Engineer: The target is a TY-Chap N-terminal domain-containing protein from Micrococcales, possibly just one domain of it.

Target sequence: MTDPWGATRVELERRLRSLLTGQALVLSEPDSEASASPRGFFARRGRRPVPVRYVQFLRLEDALVVECVSDAYWPSMATEQKAELVAAGWHEPNTLREYPTENLVRSFDLEAAPDAAVAAVRALITLGCDPGSRWTWAEIVD

Starting design, a 64-residue minibinder: RRRVYFLLSALFRMLLHFPNYSPEEILEALRDRIDELDDEERAEFYRRAEEIIRKYEERRRRRR

In silico complex, binder last:
């Protein structure tokens, strides 16, 4: 039986192995124009963010840093979804001083790219994402 | 060096997910974190940020 996230996980592994120091990869669900309520910093400025679910990877010299969207940017996140991510090993926003972020964050050794891909897929599953969505793959290179 | 990479990745992510905000508005949202960089880090950040913004704006013009 096929794993519905298997193709995504394999493609993540492939792209993570290709990242060079300082490069990042973002996997986002497609943009939704139905975005409604502003939250966080941009809400005070009267602007509306695009609330999509995503994961981001950053290659450092000795680590892969993975971020998962949080309720700061995806306001539909349920409390139990956030709790499941924390139980799975994600650090809550702004709890790691060396990685200040409004997202949930994990760090992996460079040789653990497969583990980072699995962690990201499991996070997307926890958020209720559909593996069949037209996922956007974006990279910072050079 | 690590702080610059982390902040550039945040810039890129924000450019992707806040299309209604100008790059200047996004940089202002990151001001406090940019101000925490030392002088060399900050110069490197702005230099690379210009390239990311230019490449991102070019890609936006070519989206379907």
């Amino acid at each position: 039986m096929t794993d519905p996230w298997g193709a995504t996980r394999v493609e993540l592994e492939r792209r993570l192995r290709s990242l060079l120091t300082g490069q990042a990869l973002v996997l986002s669900e497609p943009d939704s124009e139905a975005s409604a309520s502003p939250r966080g910093f941009f809400a005070r400025r009267g602007r509306r963010p695009v609330p999509v679910r995503y994961v981001q990877f950053l290659r450092l010299e000795d680590a892969l840093v993975v971020e998962c969207v949080s309720d700061a940017y995806w306001p539909s996140m349920a409390t139990e979804q956030k709790a499941e991510l924390v139980a799975a090993g994600w650090h809550e926003p702004n709890t790691l001083r060396e990685y200040p972020t409004e997202n949930l964050v994990r760090s992996f050794d460079l040789e653990a790219a497969p583990d980072a891909a699995v962690a990201a897929v499991r996070a997307l599953i926890t958020l209720g994402c559909d593996p069949g969505s037209r996922w956007t793959w974006a990279e910072i290179v050079d | 060096r690590r702080r610059v990479y982390f902040l550039l990745s945040a810039l890129f992510r924000m450019l992707l997910h806040f299309p209604n905000y100008s790059p200047e508005e996004i940089l202002e949202a990151l001001r406090d974190r940019i101000d925490e960089l030392d002088d060399e880090e900050r110069a490197e950040f702005y230099r690379r940020a210009e390239e990311i913004i230019r490449k991102y704006e070019e890609r936006r013009r070519r989206r379907r």

What is the site like?

Analyst: It centres on the target's strands, where hydrophobic Val26, Tyr54, Leu58 and Ile140 mix with polar Gln56 and Glu67. Flanking loops supply Phe42, Arg47, Tyr99, Pro100 and Asp142. The binder lays its first helix across the strands. All structures and outcomes here are computational predictions, not measurements.

Engineer: The first variant has leucine in place of the binder's Phe6, glutamate in place of Leu16 and glycine in place of Tyr21. What do the originals touch?

Analyst: Phe6 nestles among target Leu58, Glu67 and Tyr99 to Thr101, Leu16 meets Val26 and Ala138, and Tyr21 packs and hydrogen-bonds with Phe42 and Arg47. The variant underperforms the baseline, our starting design, by a wide margin in silico, with no reliable pose. Charge on a hydrophobic patch and the lost tyrosine ring are plausible causes.

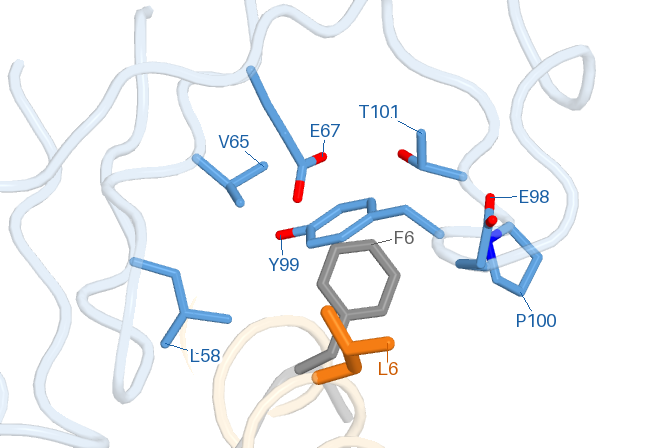
Leucine in place of Phe6 near target Leu58 and Tyr99, with the old side chain gray, the new one orange and target residues blue. Dashes in these pictures mark polar contacts in a single prediction; a bond that most other predictions lack is treated as absent in the text.

Engineer: What about lysine in place of Arg2 and glutamate in place of His17?

Analyst: Arg2 rests on target Leu60 and pairs with Asp62; His17 hydrogen-bonds to Ser28 and touches Val52 and Tyr54. This variant badly underperforms in silico, and its placement is uncertain. Lysine keeps the charge, so I suspect the carboxylate, costly to bury beside Val52.

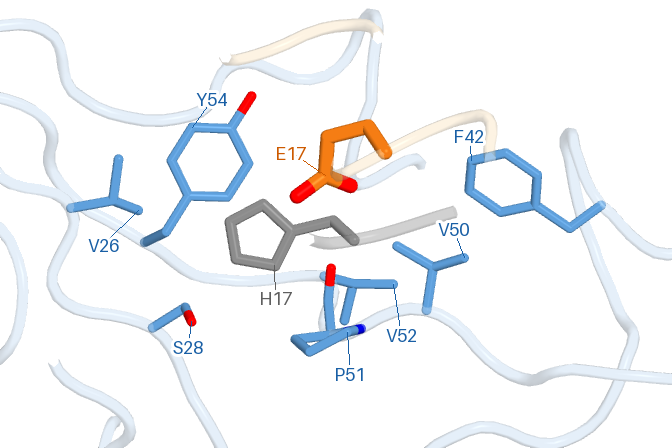
Glutamate in place of His17, with target Ser28, Val52 and Tyr54.

Engineer: Tryptophan in place of both Ser9 and Leu16, with tyrosine in place of Arg13?

Analyst: Ser9 and Arg13 hydrogen-bond to target Gln56, Arg13 also pairs with Glu67, and Leu16 covers Val26. In silico, the variant underperforms severely. No credible complex emerges, perhaps because the rings crowd the strands and disrupt those polar bonds.

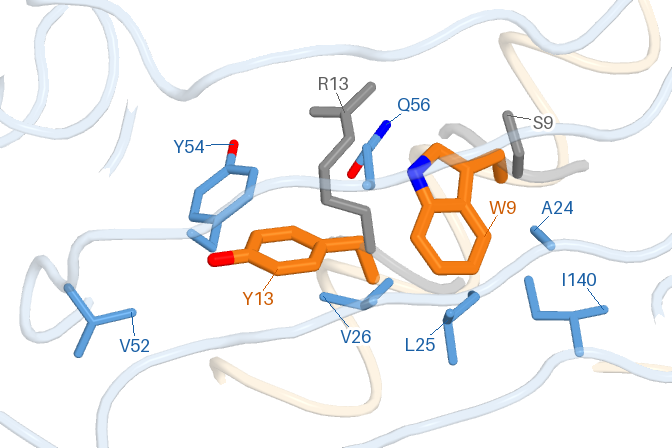
Tyrosine in place of Arg13 and tryptophan in place of Ser9, near target Tyr54 and Gln56.

Engineer: Tyrosine in place of Leu16, methionine in place of Phe18 and phenylalanine in place of Glu25?

Analyst: Leu16 sits on target Val26 and Ala138, Phe18 meets Phe42, Pro49 and Tyr73, and Glu25 grazes Arg45 and Arg47. The set underperforms heavily in silico, without a dependable pose. Position 16 may lack room for a ring, though it never changes alone.

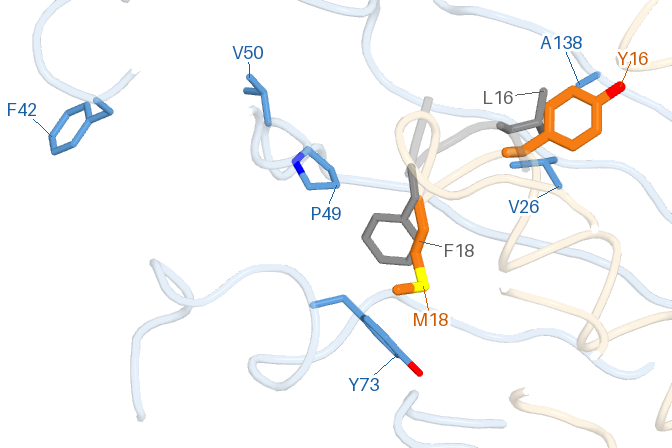
Methionine in place of Phe18 and tyrosine in place of Leu16, near target Phe42 and Val26.

Engineer: Aspartate in place of Phe6 and phenylalanine in place of Leu16?

Analyst: Both originals cover hydrophobic surface, around target Leu58 and Val26 respectively. The pair greatly underperforms in silico and cannot be placed confidently. Aspartate would bring negative charge near Glu67, and bulk at 16 is again suspect.

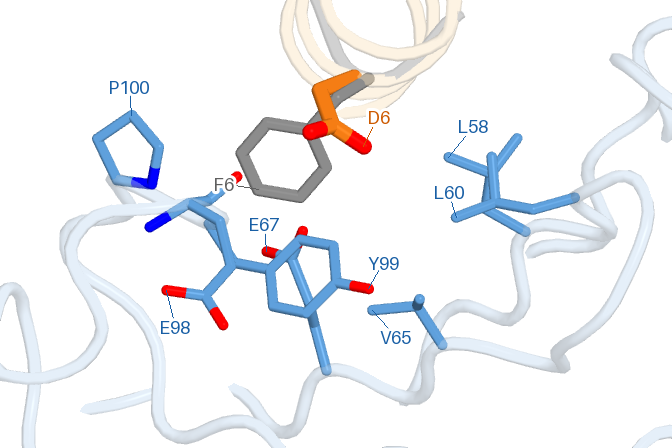
Aspartate in place of Phe6, overlaid on the baseline pose near target Leu58 and Glu67.

Engineer: Asparagine in place of Arg13, isoleucine in place of His17 and tryptophan in place of Glu25?

Analyst: Arg13 bonds to target Gln56 and Glu67, His17 to Ser28, and Glu25 only skims Arg45 and Arg47. The variant underperforms in silico, leaving the pose unresolved. Short, neutral asparagine cannot reproduce the salt bridge, which may contribute.

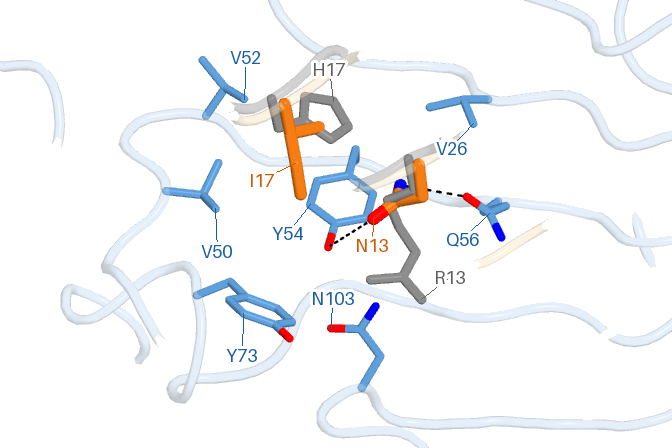
Asparagine in place of Arg13 and isoleucine in place of His17, near target Val52, Tyr54 and Gln56.

Engineer: Leucine in place of Ser9, glutamate in place of Arg13 and tyrosine in place of Arg33?

Analyst: Ser9 and Arg13 share target Gln56, while Arg33, on the binder's second helix, hydrogen-bonds to Pro100's backbone. In silico this underperforms by far, with no trustworthy arrangement. Reversing the charge facing Glu67 probably hurts, as may losing those hydrogen bonds.

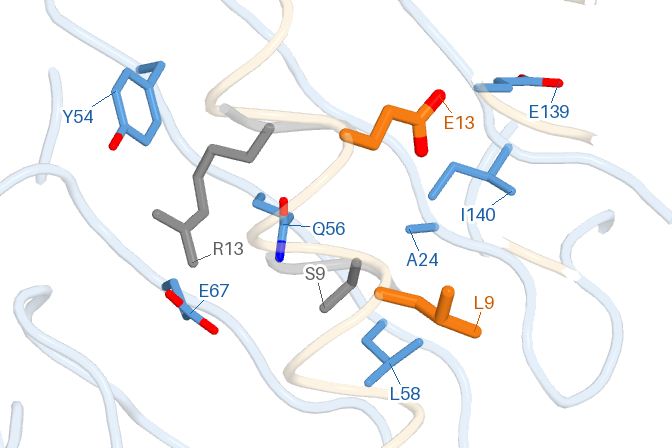
Glutamate in place of Arg13 and leucine in place of Ser9, overlaid on the baseline pose near target Gln56 and Glu67.

Engineer: Leucine in place of Phe6, alanine in place of Glu36 and arginine in place of Lys55?

Analyst: Phe6 lies between target Leu58 and the Tyr99 loop, Glu36 has no stable contact, and Lys55 brushes Val141 and Asp142. This variant outperforms in silico and becomes the baseline. Leu6 keeps Leu58 and Tyr99, while Arg55 hydrogen-bonds to Val141's backbone, possibly securing the third helix. Leucine at 6 is thus tolerated, which points to the other substitutions in the first variant.

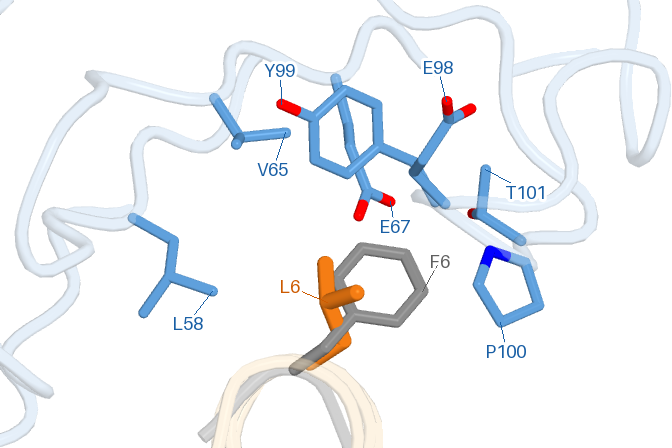
Leucine in place of Phe6, with target Leu58, Glu67, Tyr99 and Pro100.

Engineer: Asparagine in place of His17, glutamine in place of Phe18 and aspartate in place of Glu24?

Analyst: His17 touches target Ser28, Val52 and Tyr54, Phe18 touches Tyr73, and Glu24 has no lasting partner. The result underperforms sharply in silico and lacks a convincing pose. Polar amides probably cover this hydrophobic area poorly.

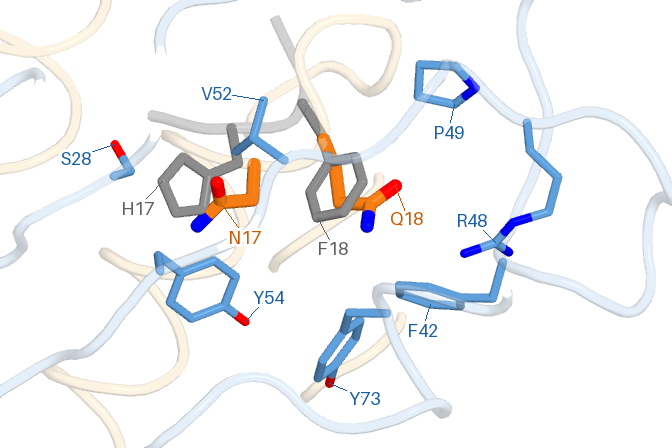
Asparagine in place of His17 and glutamine in place of Phe18, near target Val52, Tyr54 and Tyr73.

Engineer: Tryptophan in place of Arg2, asparagine in place of Arg33 and valine in place of Ile52?

Analyst: Those contact target Leu60, Pro100's backbone and Ile140, respectively. The combination underperforms drastically in silico, with its position undetermined. Asparagine may fall short of Pro100, but the other changes could matter as much.

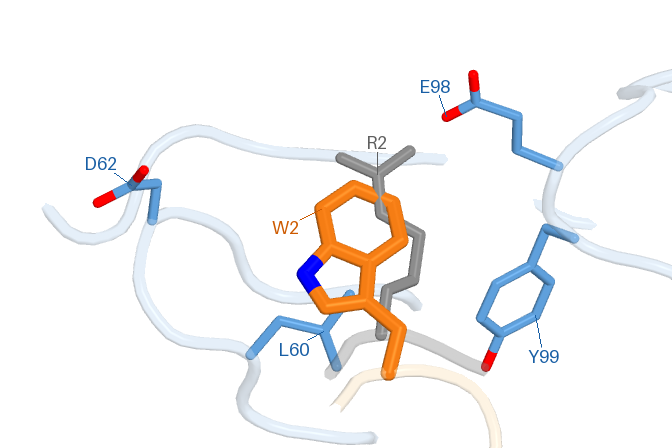
Tryptophan in place of Arg2, near target Leu60, Asp62 and Tyr99.

Engineer: Methionine in place of His17 and phenylalanine in place of Ile52?

Analyst: His17 hydrogen-bonds to target Ser28, and Ile52 leans on Ile140. Here the variant underperforms in silico. Both replacements keep their packing partners, but the Ser28 bond goes, as does Arg13's salt bridge to Glu67. The new shapes may shift the helix.

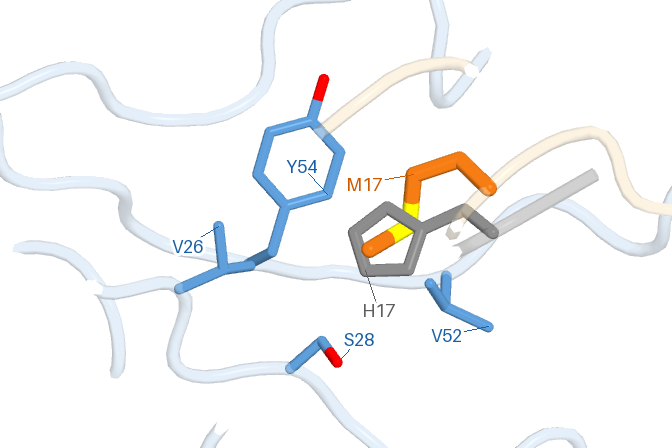
Methionine in place of His17, with target Ser28, Val52 and Tyr54.

Engineer: Methionine in place of Arg2 and alanine in place of Leu8?

Analyst: Arg2 lies against target Leu60, and Leu8 hardly reaches Ile140. These underperform in silico. Met2 keeps Leu60 and adds Glu98, and Ala8 still grazes Ile140, so contacts explain little. Removing positive charge near an acidic loop might matter.

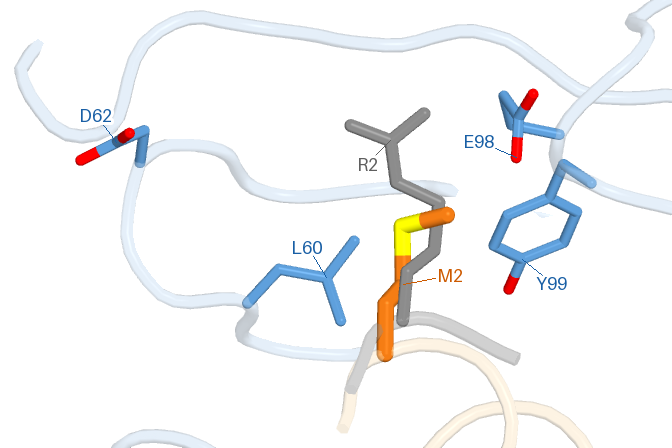
Methionine in place of Arg2, near target Leu60 and Glu98.

Engineer: Methionine in place of Arg13 and phenylalanine in place of His17?

Analyst: Arg13 bonds to target Gln56 and Glu67, and His17 to Ser28. In silico, the pair underperforms. Met13 touches Tyr54 and Tyr73, while Phe17 spreads over Val26, Ser28, Val52 and Tyr54. Extra packing apparently cannot repay the lost polar bonds.

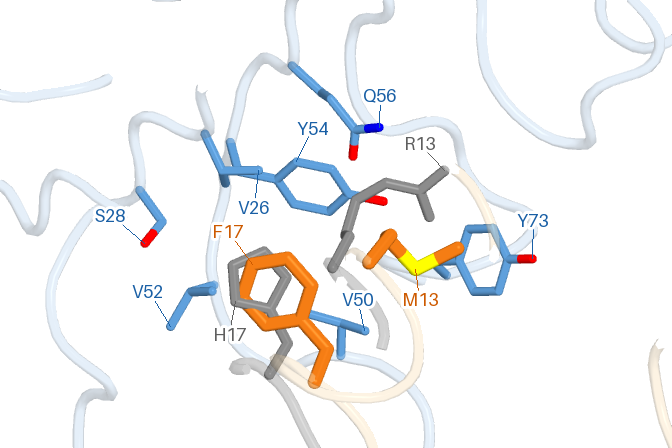
Phenylalanine in place of His17 and methionine in place of Arg13, near target Val26, Tyr54 and Gln56.

Engineer: Tyrosine in place of Arg3 and arginine in place of Glu51?

Analyst: Neither original holds a steady target contact. The variant outperforms in silico, so both enter the baseline. Tyr3 packs against target Pro100, and Arg51 forms a salt bridge with Asp142. Aromatic rings suit proline and arginine suits an acidic edge, so either could help.

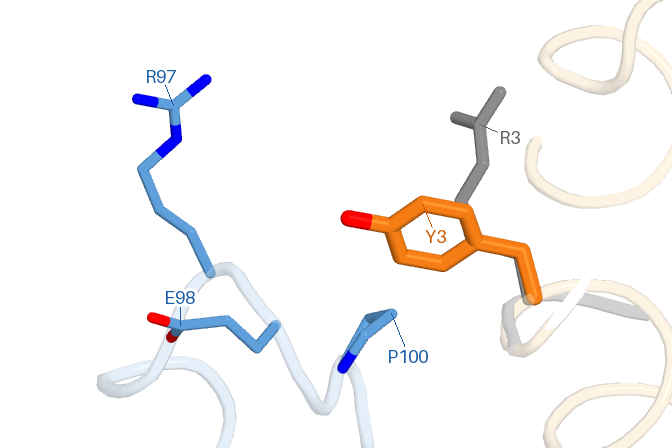
Tyrosine in place of Arg3, beside target Glu98 and Pro100.

Engineer: Valine in place of Glu25, tyrosine in place of the binder's Arg48 and glycine in place of Arg63?

Analyst: Glu25 has no firm contact, Arg48 pairs with target Asp142, and Arg63 skims Ala34. This set underperforms in silico. Val25 merely brushes Phe42, Tyr48 brushes Asp142, and Gly63 has no stable partner. Arg51 also loses Asp142, so weaker charge pairing there is a likely cost.

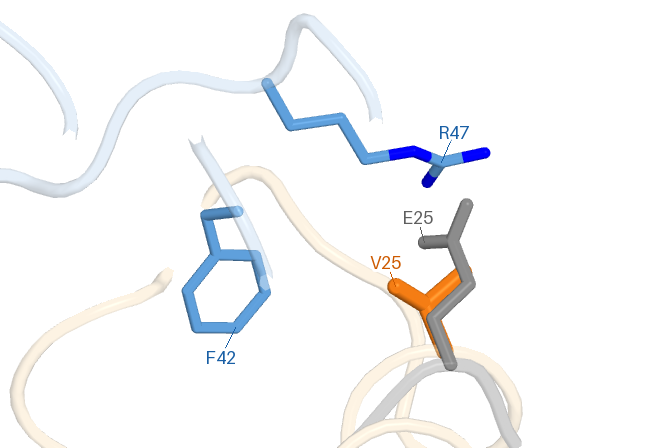
Valine in place of Glu25, near target Phe42 and Arg47.

Engineer: Alanine in place of Phe12 and tyrosine in place of Phe18?

Analyst: Phe12 covers target Val26 and Ala138 to Ile140; Phe18 meets Pro49 and Tyr73. The variant outperforms in silico and is the new baseline. Ala12 keeps only Ile140, and Tyr18 touches Phe42 and Val50. Binder Arg13 gains a hydrogen bond to Tyr54 but loses Glu67, and Leu16 leaves Val26. The helix may settle differently with less bulk, though contacts alone don't explain the gain.

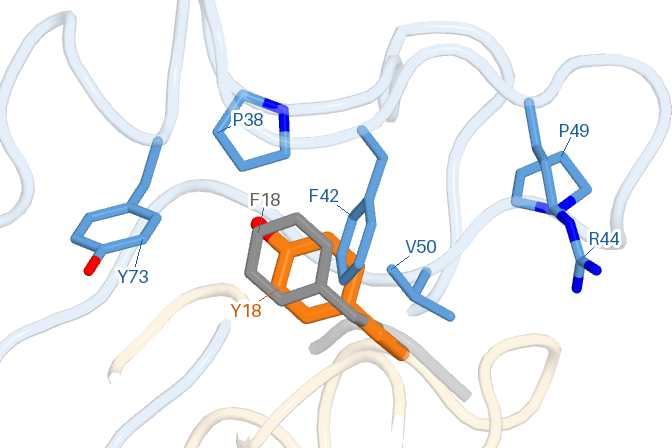
Tyrosine in place of Phe18, with target Phe42, Pro49, Val50 and Tyr73.

Engineer: Aspartate in place of Arg1, leucine in place of His17 and methionine in place of Arg60?

Analyst: Arg1 pairs with target Glu61, His17 contacts Ser28 and Tyr54, and Arg60 has no steady partner. In silico the trio outperforms, and all three carry forward. Leu17 packs on Val52 and Tyr54, while Arg13 regains Glu67 and packs against Val26 and Gln56. That fit may outweigh Asp1 sitting near like-charged Glu61 and binder Arg48 losing Asp142. Met60 stays off the interface. Evidently the Ser28 bond is dispensable.

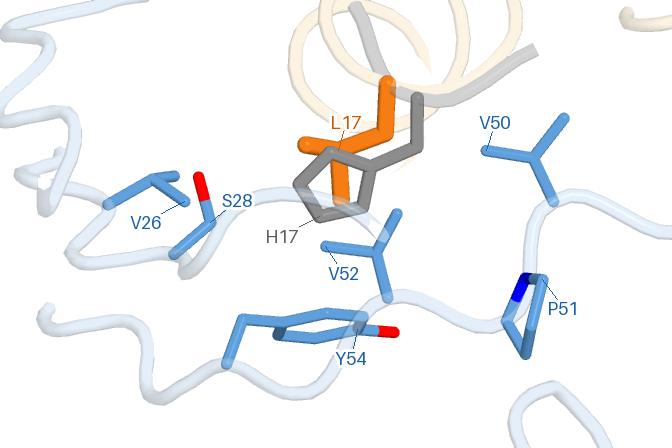
Leucine in place of His17, with target Ser28, Val52 and Tyr54.

Engineer: Arginine in place of Asn20 and threonine in place of Ala29?

Analyst: Asn20 makes a backbone hydrogen bond with target Arg47, and Ala29 touches Phe41. The variant roughly ties in silico, so the baseline stays. Arg20 hydrogen-bonds to Arg47's backbone and adds packing on target Arg48 and Pro49, while Thr29 loses Phe41. These effects may cancel.

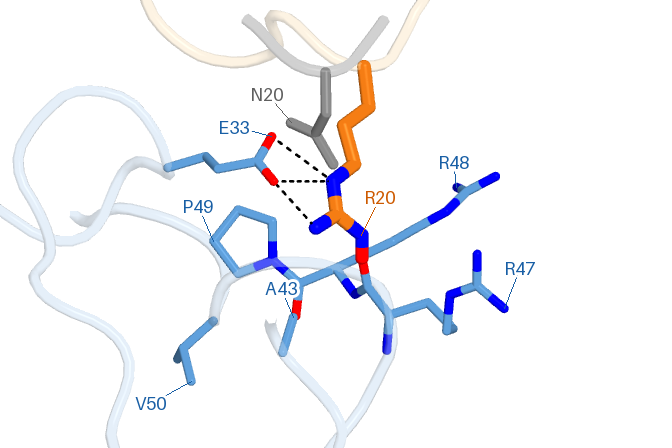
Arginine in place of Asn20, near target Arg47, Arg48 and Pro49.

Engineer: Phenylalanine in place of Leu6 and leucine in place of Arg33?

Analyst: Leu6 rests on target Leu58 and Tyr99; Arg33 bonds to Pro100's backbone and Glu102. The pair underperforms by a large margin in silico. The binder adopts a different pose, with Phe6 on Ser32, Pro49 and Val50 and Leu33 making no stable contact. Since phenylalanine fits the original pose in the starting design, losing Arg33 is the likelier cause.

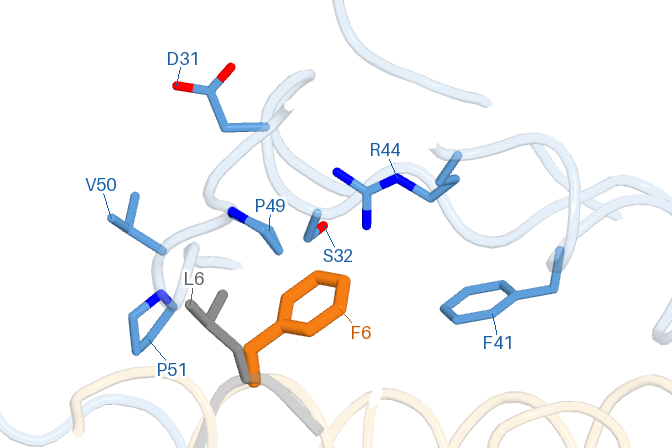
Phenylalanine in place of Leu6, with the old binder overlaid on the variant's pose near target Ser32, Pro49 and Val50.

Engineer: Which design is best overall?

Analyst: The baseline that adds Asp1, Leu17 and Met60, retaining Tyr3, Leu6, Ala12, Tyr18, Ala36, Arg51 and Arg55. It far outperforms the start in silico, with a confidently predicted interface.

Its sequence: DRYVYLLLSALARMLLLYPNYSPEEILEALRDRIDALDDEERAEFYRRAERIIRRYEERMRRRR

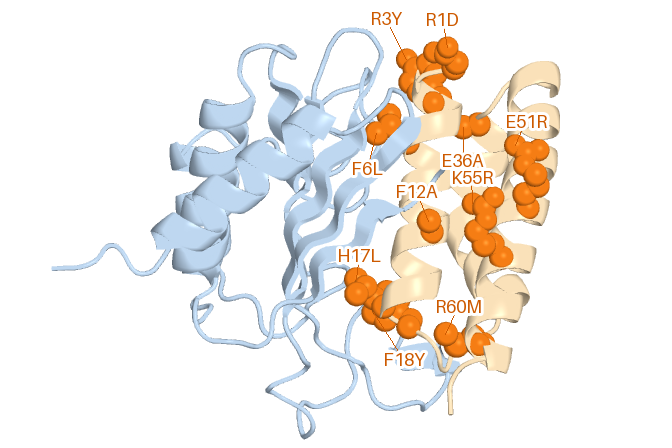
The final complex, with the target pale blue, the binder pale orange and side chains differing from the start as orange spheres.

Engineer: What does this target want from a binder?

Analyst: The predictions favor a first helix with a polar centre and hydrophobic flanks. Small Ser9 and long, positive Arg13 engage target Gln56, with Arg13 also reaching Tyr54 and Glu67. On one side, Tyr5 and Leu6 cover Leu58, and Arg2 rests on Leu60. On the other, leucines at 16 and 17 cover Val26, Val52 and Tyr54, while alanine suffices at 12.

Around the rim, they favor aromatics at binder positions 3, 18 and 21, against target Pro100 and Phe42. They also favor arginine at 33 for Pro100's backbone and Glu102, and arginines on the third helix near Asp142.

They disfavor acids at binder positions 6, 13, 16 and 17, large rings at 9 or 16, and giving up Arg13 or Arg33. Since every variant combines substitutions, each single-position preference remains an inference.